The target was a cyanovirin-N domain-containing protein from Magnaporthales.

Target sequence: MLPKPTAVLPLLLCLAAAAPQPATLLRRSYTRSCDGCALSDTHYLHCYCWSAGGRRVETEIDLDWCVTNSGGELAPKANGAFSKSCSHERWDEGTTNVLVAYCGDGRGGARDSKLDLNDFVHNSNGILSCHGIAGVEGRVPGGPNCPHPHTTC

Starting minibinder sequence: MANLTEEEIIEYFEAIASGKLSKEEYIEHKRILKGVWMEFAGEQLNKALKALGNKPVSQEQFENIMDAAALASAEKYGVTVELIFEVET

Co-folded model of the target and the binder:
Amino acid sequence: MLPKPTAVLPLLLCLAAAAPQPATLLRRSYTRSCDGCALSDTHYLHCYCWSAGGRRVETEIDLDWCVTNSGGELAPKANGAFSKSCSHERWDEGTTNVLVAYCGDGRGGARDSKLDLNDFVHNSNGILSCHGIAGVEGRVPGGPNCPHPHTTC
Amino acid sequence: MANLTEEEIIEYFEAIASGKLSKEEYIEHKRILKGVWMEFAGEQLNKALKALGNKPVSQEQFENIMDAAALASAEKYGVTVELIFEVET
């Protein structure tokens, strides 16, 4: 039988000068405040994230803005455009944050490579971001799930 | 499943800890628990916002609220913070 939560854990304590020191032990990444995350048609990351204003925001980012293929190895890089030389983008089995792709090595070969998006993708006020590049609310305009380049979806 | 009772939540954690779930069952249990977490964290965030006059908190305050909610849930259920999120290890 597990104990019930105590009433002394209301989060108003976040307003006091005593910011939780244990918070520095946690990875501050999008998975902490986003869920329902999916790869939308290969390389678009789509989630529902809490905003700083208390809304649950639908947000999407093109992982070509976040990830490169460096010699057959996925790596974080602004505007790395990994999908130009990788294929078969998918989640690593049993996760929804570890990207796997089959990537050309620049020498005529290719290999599967994995990259944990949790390491560099963030939730900024309900909007996914990486390397200072912001995604969008809704779906990326002109992308596979929003073919209208000048309107929101 | 976001409306699980506390007893059901405990059963989900116990099933994960049992080591007897298939991979598909493990993933599904984790998804359901993540949904419970997201609702709890949102409730804590909205309580804090109401206390602040319904203005958005700073990014740092937001992260502290989410961290505090994660630690509270981990303590309540006797689990690690990492188990609550979609990715463990």

All structures and effects described here were predicted by computation, and none was measured.

## Trial 1: p.Ala68Pro

Ala68, in the binder's third helix, only grazed the target's Cys14. Introducing p.Ala68Pro sharply lowered the predicted affinity, and the starting design was retained. No reliable binding pose emerged. Proline lacks the amide hydrogen that helical hydrogen bonding requires, so it probably distorted the helix.

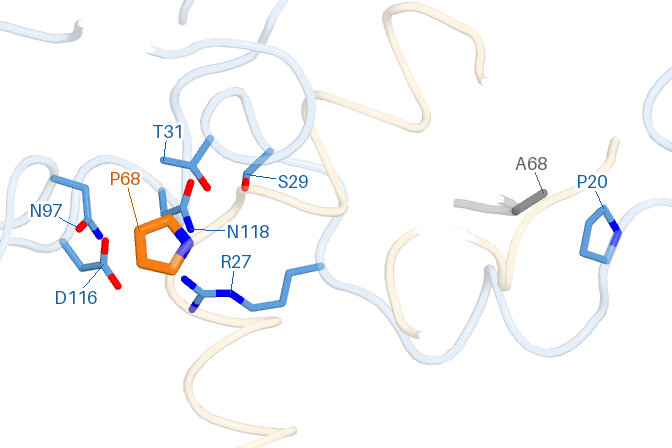
The p.Ala68Pro site overlaid near target Arg27, Ser29 and Thr31, with the old side chain gray, the new one orange and target residues blue. Only one of the repeated predictions is pictured each time, with dashes for its possible hydrogen bonds; a bond that most other predictions lack is treated as absent in the text.

## Trial 2: p.Ala68Arg

The same alanine, at the edge of target Cys14, became arginine. Much weaker binding was computed for p.Ala68Arg, which was dropped. The pose was again uncertain. Arginine suits helices, but its bulk and positive charge may have been unwelcome near the target's own arginines.

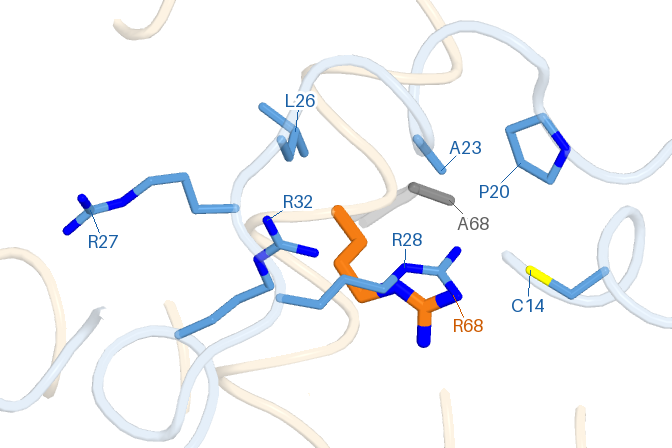
The p.Ala68Arg site overlaid near target Cys14, Arg27, Arg28 and Arg32.

## Trial 3: p.Asp67Ser

Asp67, in the binder's third helix, lay against target Leu26 and formed salt bridges with Arg28 and Arg32. Were the binder to take on p.Asp67Ser, the predicted result would be a large loss of binding, so aspartate stayed. The variant had no dependable pose, plausibly because neutral serine could not balance the arginines' charge.

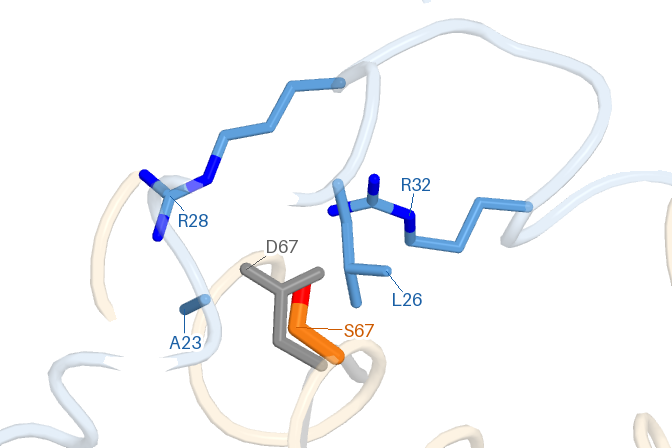
The p.Asp67Ser site overlaid near target Leu26, Arg28 and Arg32.

## Trial 4: p.Lys76Met

Lys76, further along the binder's third helix, had no persistent contact with the target. Relative to the best design so far, p.Lys76Met greatly weakened the modelled association and was discarded. The complex could not be placed with confidence, a result the contacts did not explain.

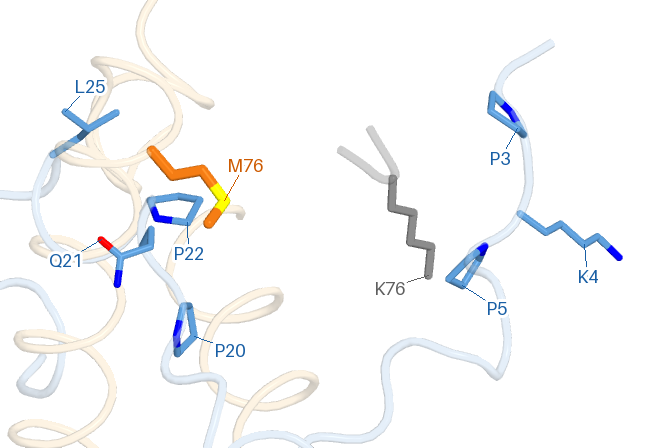
The p.Lys76Met site overlaid near target Pro20, Gln21 and Pro22.

## Trial 5: p.Ala72Pro

Ala72 also sat in the binder's third helix without a lasting target contact. Introducing p.Ala72Pro lowered the predicted affinity steeply, and alanine was kept. No trustworthy pose remained. As at position 68, proline probably disturbed the helix carrying binder Asp67.

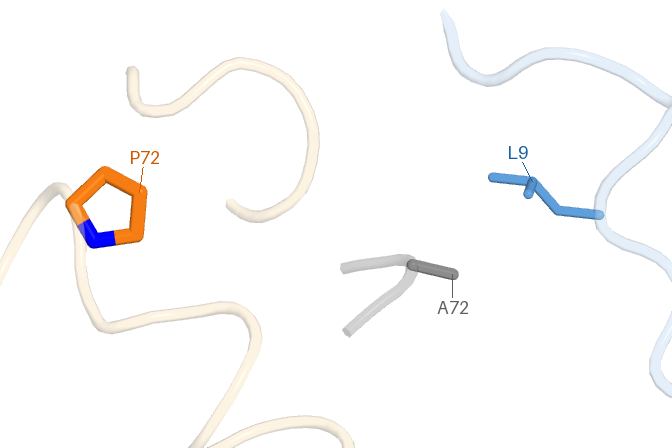
The p.Ala72Pro site overlaid near target Leu9.

## Trial 6: p.Asp67Ile

Binder Asp67, which touched target Leu26 and paired with Arg28 and Arg32, became isoleucine. Far weaker binding was computed for p.Asp67Ile, and it was set aside. The pose was unresolved. Since a small polar residue and a hydrophobic one both fared poorly here, the negative charge was probably what mattered.

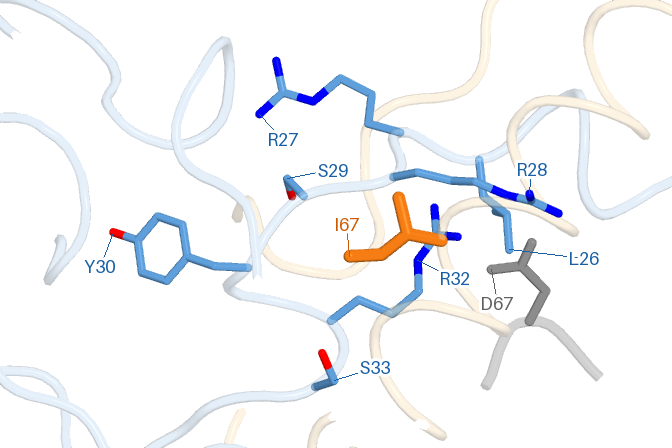
The p.Asp67Ile site overlaid near target Leu26, Arg28 and Arg32.

## Trial 7: p.Gln59Leu

Gln59, early in the binder's third helix, hydrogen-bonded to the backbone of target Asn123 and Asn125. With p.Gln59Leu, the expected result was a major loss of binding, so glutamine remained. No convincing pose was found. Leucine's side chain cannot form hydrogen bonds, which may have removed an anchor of the starting arrangement.

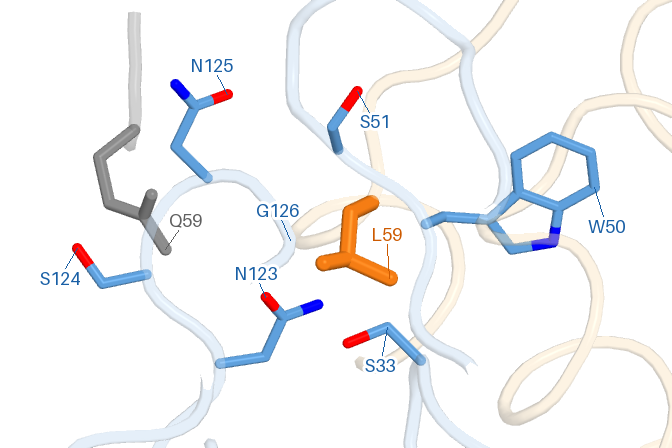
The p.Gln59Leu site overlaid near target Asn123, Ser124 and Asn125.

## Trial 8: p.Glu63Tyr

Glu63, in the binder's third helix, rested against target Arg28. Relative to the best design so far, p.Glu63Tyr severely weakened the predicted association and was not adopted. The variant lacked a reliable pose. Tyrosine added a bulky ring and removed a negative charge beside an arginine, and either change could have been responsible.

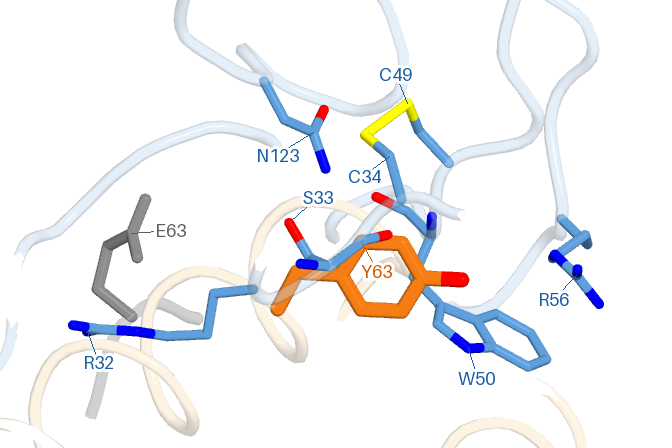
The p.Glu63Tyr site overlaid near target Arg32, Ser33 and Trp50.

## Trial 9: p.Leu52Ile

Leu52, in the binder's second helix, made a hydrophobic contact with target Leu15. Introducing p.Leu52Ile greatly lowered the modelled affinity, and leucine stayed. The binder's placement became uncertain. Isoleucine matches leucine in size but branches closer to the backbone, so shape may have mattered.

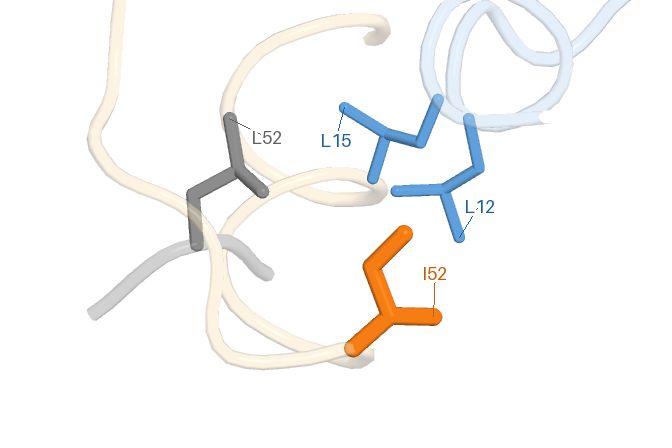
The p.Leu52Ile site overlaid near target Leu12 and Leu15.

## Trial 10: p.Ala69Val

Ala69, in the binder's third helix, did not consistently touch the target. Much weaker binding was computed for p.Ala69Val, which was abandoned. There was no dependable pose, and no lost contact to account for it. Valine is larger and less suited to helices than alanine, so it might have strained the binder's fold.

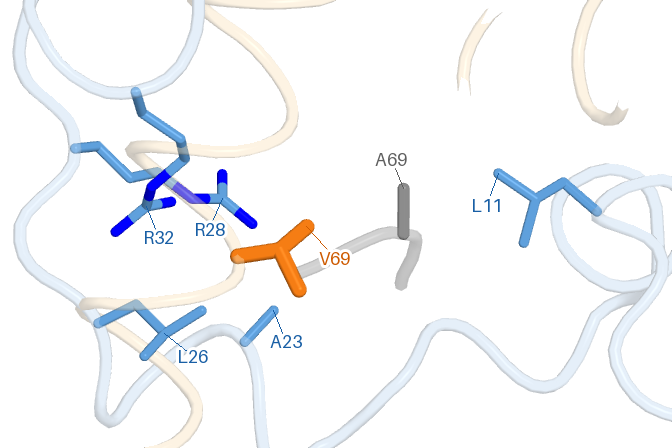
The p.Ala69Val site overlaid near target Leu11, Ala23 and Leu26.

## Trial 11: p.Leu52Ala

Binder Leu52, the neighbor of target Leu15, was shortened to alanine. Were the binder to take on p.Leu52Ala, a large loss of binding would be expected, so the starting design still stood. No credible pose emerged. Alanine favors helices, so the two substitutions here together suggested a need for leucine's particular reach and shape.

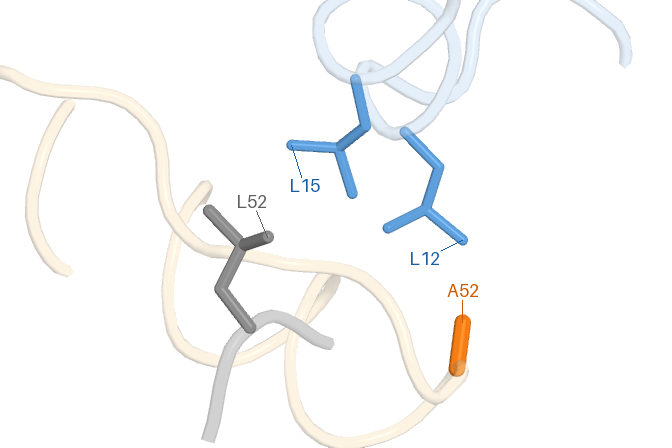
The p.Leu52Ala site overlaid near target Leu12 and Leu15.

## Trial 12: p.Phe85Tyr

Phe85, in the binder's fourth helix, leaned on target Arg32. Relative to the best design so far, p.Phe85Tyr strengthened the predicted association and was carried forward. The binder shifted on the target: Tyr85 only brushed Arg32, and binder Gln59 lost its hydrogen bond to the backbone of target Asn125. These local changes did not explain the gain, which may have come from the new pose as a whole.

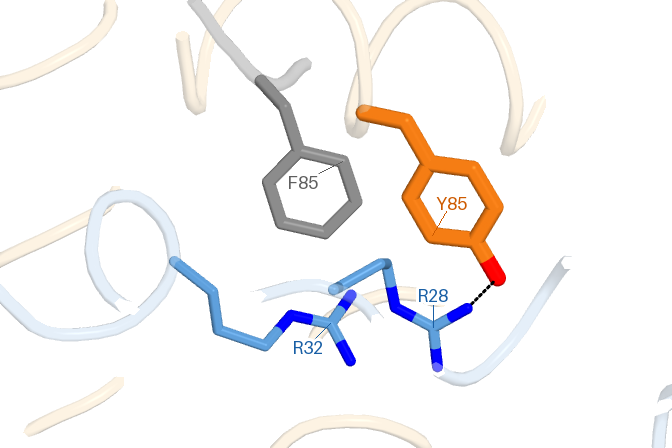
The p.Phe85Tyr site near target Arg28 and Arg32, with the old binder overlaid on the new pose.

## Trial 13: p.Val81Ile

Val81, in the fourth helix of the Tyr85 binder, had no stable target contact. Introducing p.Val81Ile sharply lowered the predicted affinity, and valine was retained. The pose became unreliable. The interface offered no explanation, although the extra carbon might have crowded the binder's own packing.

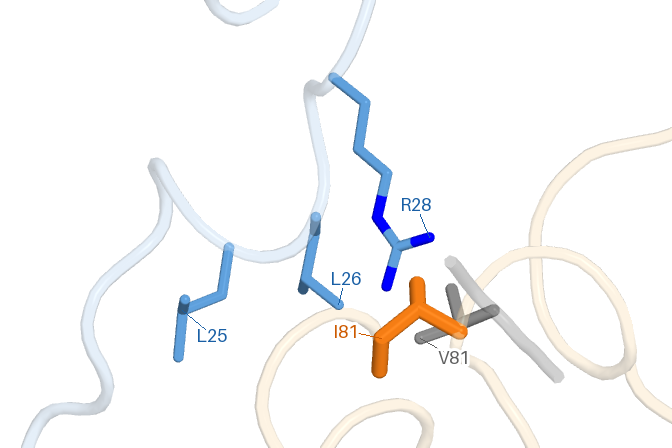
The p.Val81Ile site near target Leu25, Leu26 and Arg28.

## Trial 14: p.Glu6Lys

Glu6 lay in the binder's first helix, away from the target. Far weaker binding was computed for p.Glu6Lys, and it was dropped. No pose could be trusted, and direct contacts did not explain why. The charge reversal may have destabilized the start of the helix, where acidic residues are generally favored.

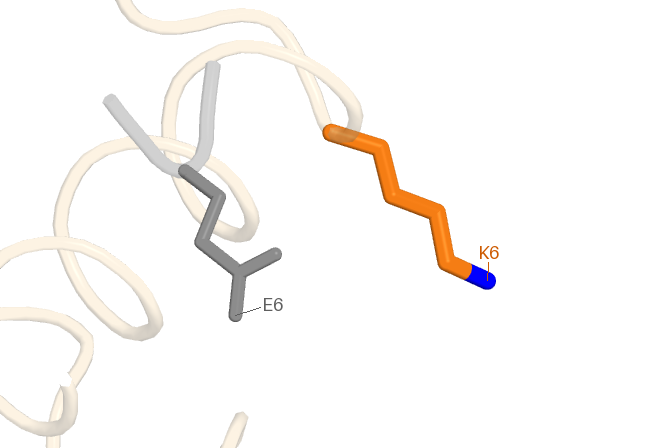
The p.Glu6Lys site overlaid on the earlier pose, with no target residue close enough to be drawn.

## Trial 15: p.Asn46Gln

Asn46, in the binder's second helix, made only glancing contact with target Trp50 and Gly54. With p.Asn46Gln, the predicted result was an improvement in binding, and the substitution joined Tyr85 in the best design so far. Gln46 hydrogen-bonded to the backbone of Gly54, probably because the added methylene brought its amide within reach. The pose also shifted, and binder Lys34 lost its packing against target Asp35, so the new bond may not have been the whole reason.

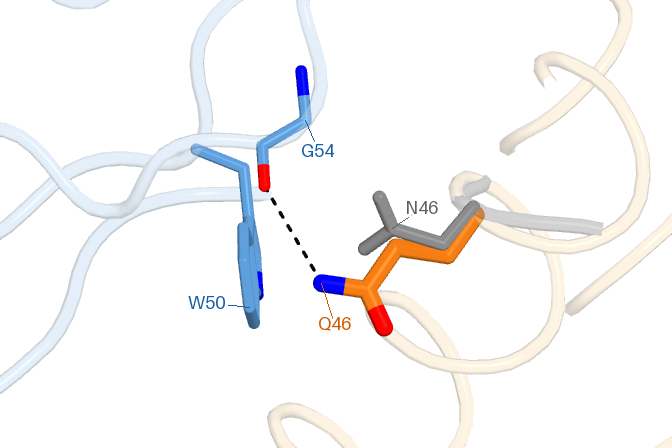
The p.Asn46Gln site near target Trp50 and Gly54, with the old binder overlaid on the new pose.

## Trial 16: p.Tyr85Met

Tyr85, in the binder's fourth helix, by now nestled against target Pro22, Ala23 and Leu26. Relative to the best design so far, p.Tyr85Met left the modelled association about the same, and tyrosine was kept. Met85 rested on target Leu25 instead. In this pose, nonpolar contact apparently sufficed without a ring or hydroxyl.

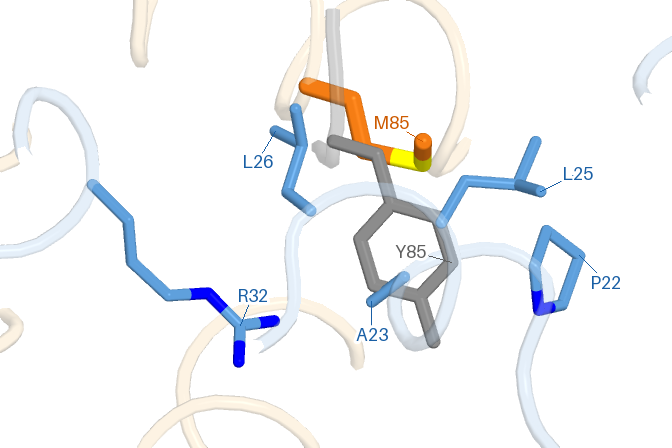
The p.Tyr85Met site near target Pro22, Ala23, Leu25 and Leu26.

## The resulting design

The best design overall carried p.Phe85Tyr and p.Asn46Gln. It was predicted to bind far better than the starting design, with a confidently modelled interface.

Final sequence: MANLTEEEIIEYFEAIASGKLSKEEYIEHKRILKGVWMEFAGEQLQKALKALGNKPVSQEQFENIMDAAALASAEKYGVTVELIYEVET

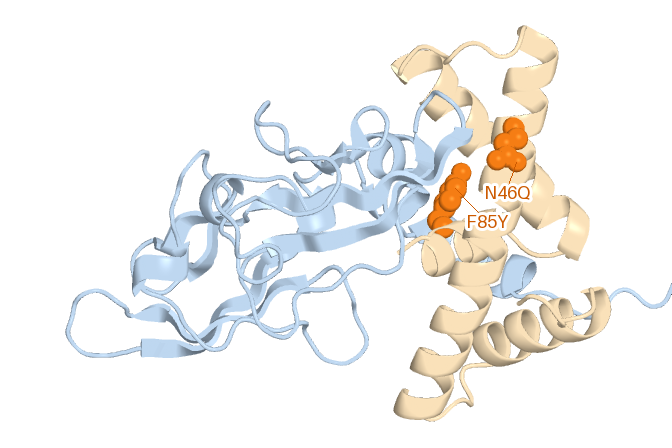
The whole final complex, with the target pale blue, the binder pale orange and the substituted side chains as orange spheres.

## What the target wanted

The predictions favored hydrophobic side chains at binder positions 38, 45 and 62, where methionine, leucine and phenylalanine surrounded target Trp50. Binder Leu49, Pro56 and Val57 covered the adjoining target Ala52 and Gly53. Hydrogen bonds to the target backbone ran from binder Lys34 to Thr31 and Cys34, from Trp37 to Arg32, and from Val57 to Ala52. Binder Lys23 formed a salt bridge with target Glu93. These roles came from the final model and were not tested by substitution.

Among the tested positions, the predictions favored glutamine at 46, long enough to reach the backbone of target Gly54, and tyrosine or methionine at 85, against the target's nonpolar helical surface. They also favored acidic residues facing the target's arginines: in the final pose, binder Asp67 paired with Arg27 and Arg32, Glu63 lay against Arg27, and Glu88 paired with Arg32.

The changes to avoid, on these predictions, were removal of the charge at binder position 63 or 67, proline in the third helix, and arginine at 68. The binder's Leu52 and Gln59 were best left alone in the starting pose, although neither featured in the final interface. Even substitutions without a lasting target contact, at binder positions 6, 69, 76 and 81, were strongly disfavored, suggesting that the earlier modelled complexes were easily upset.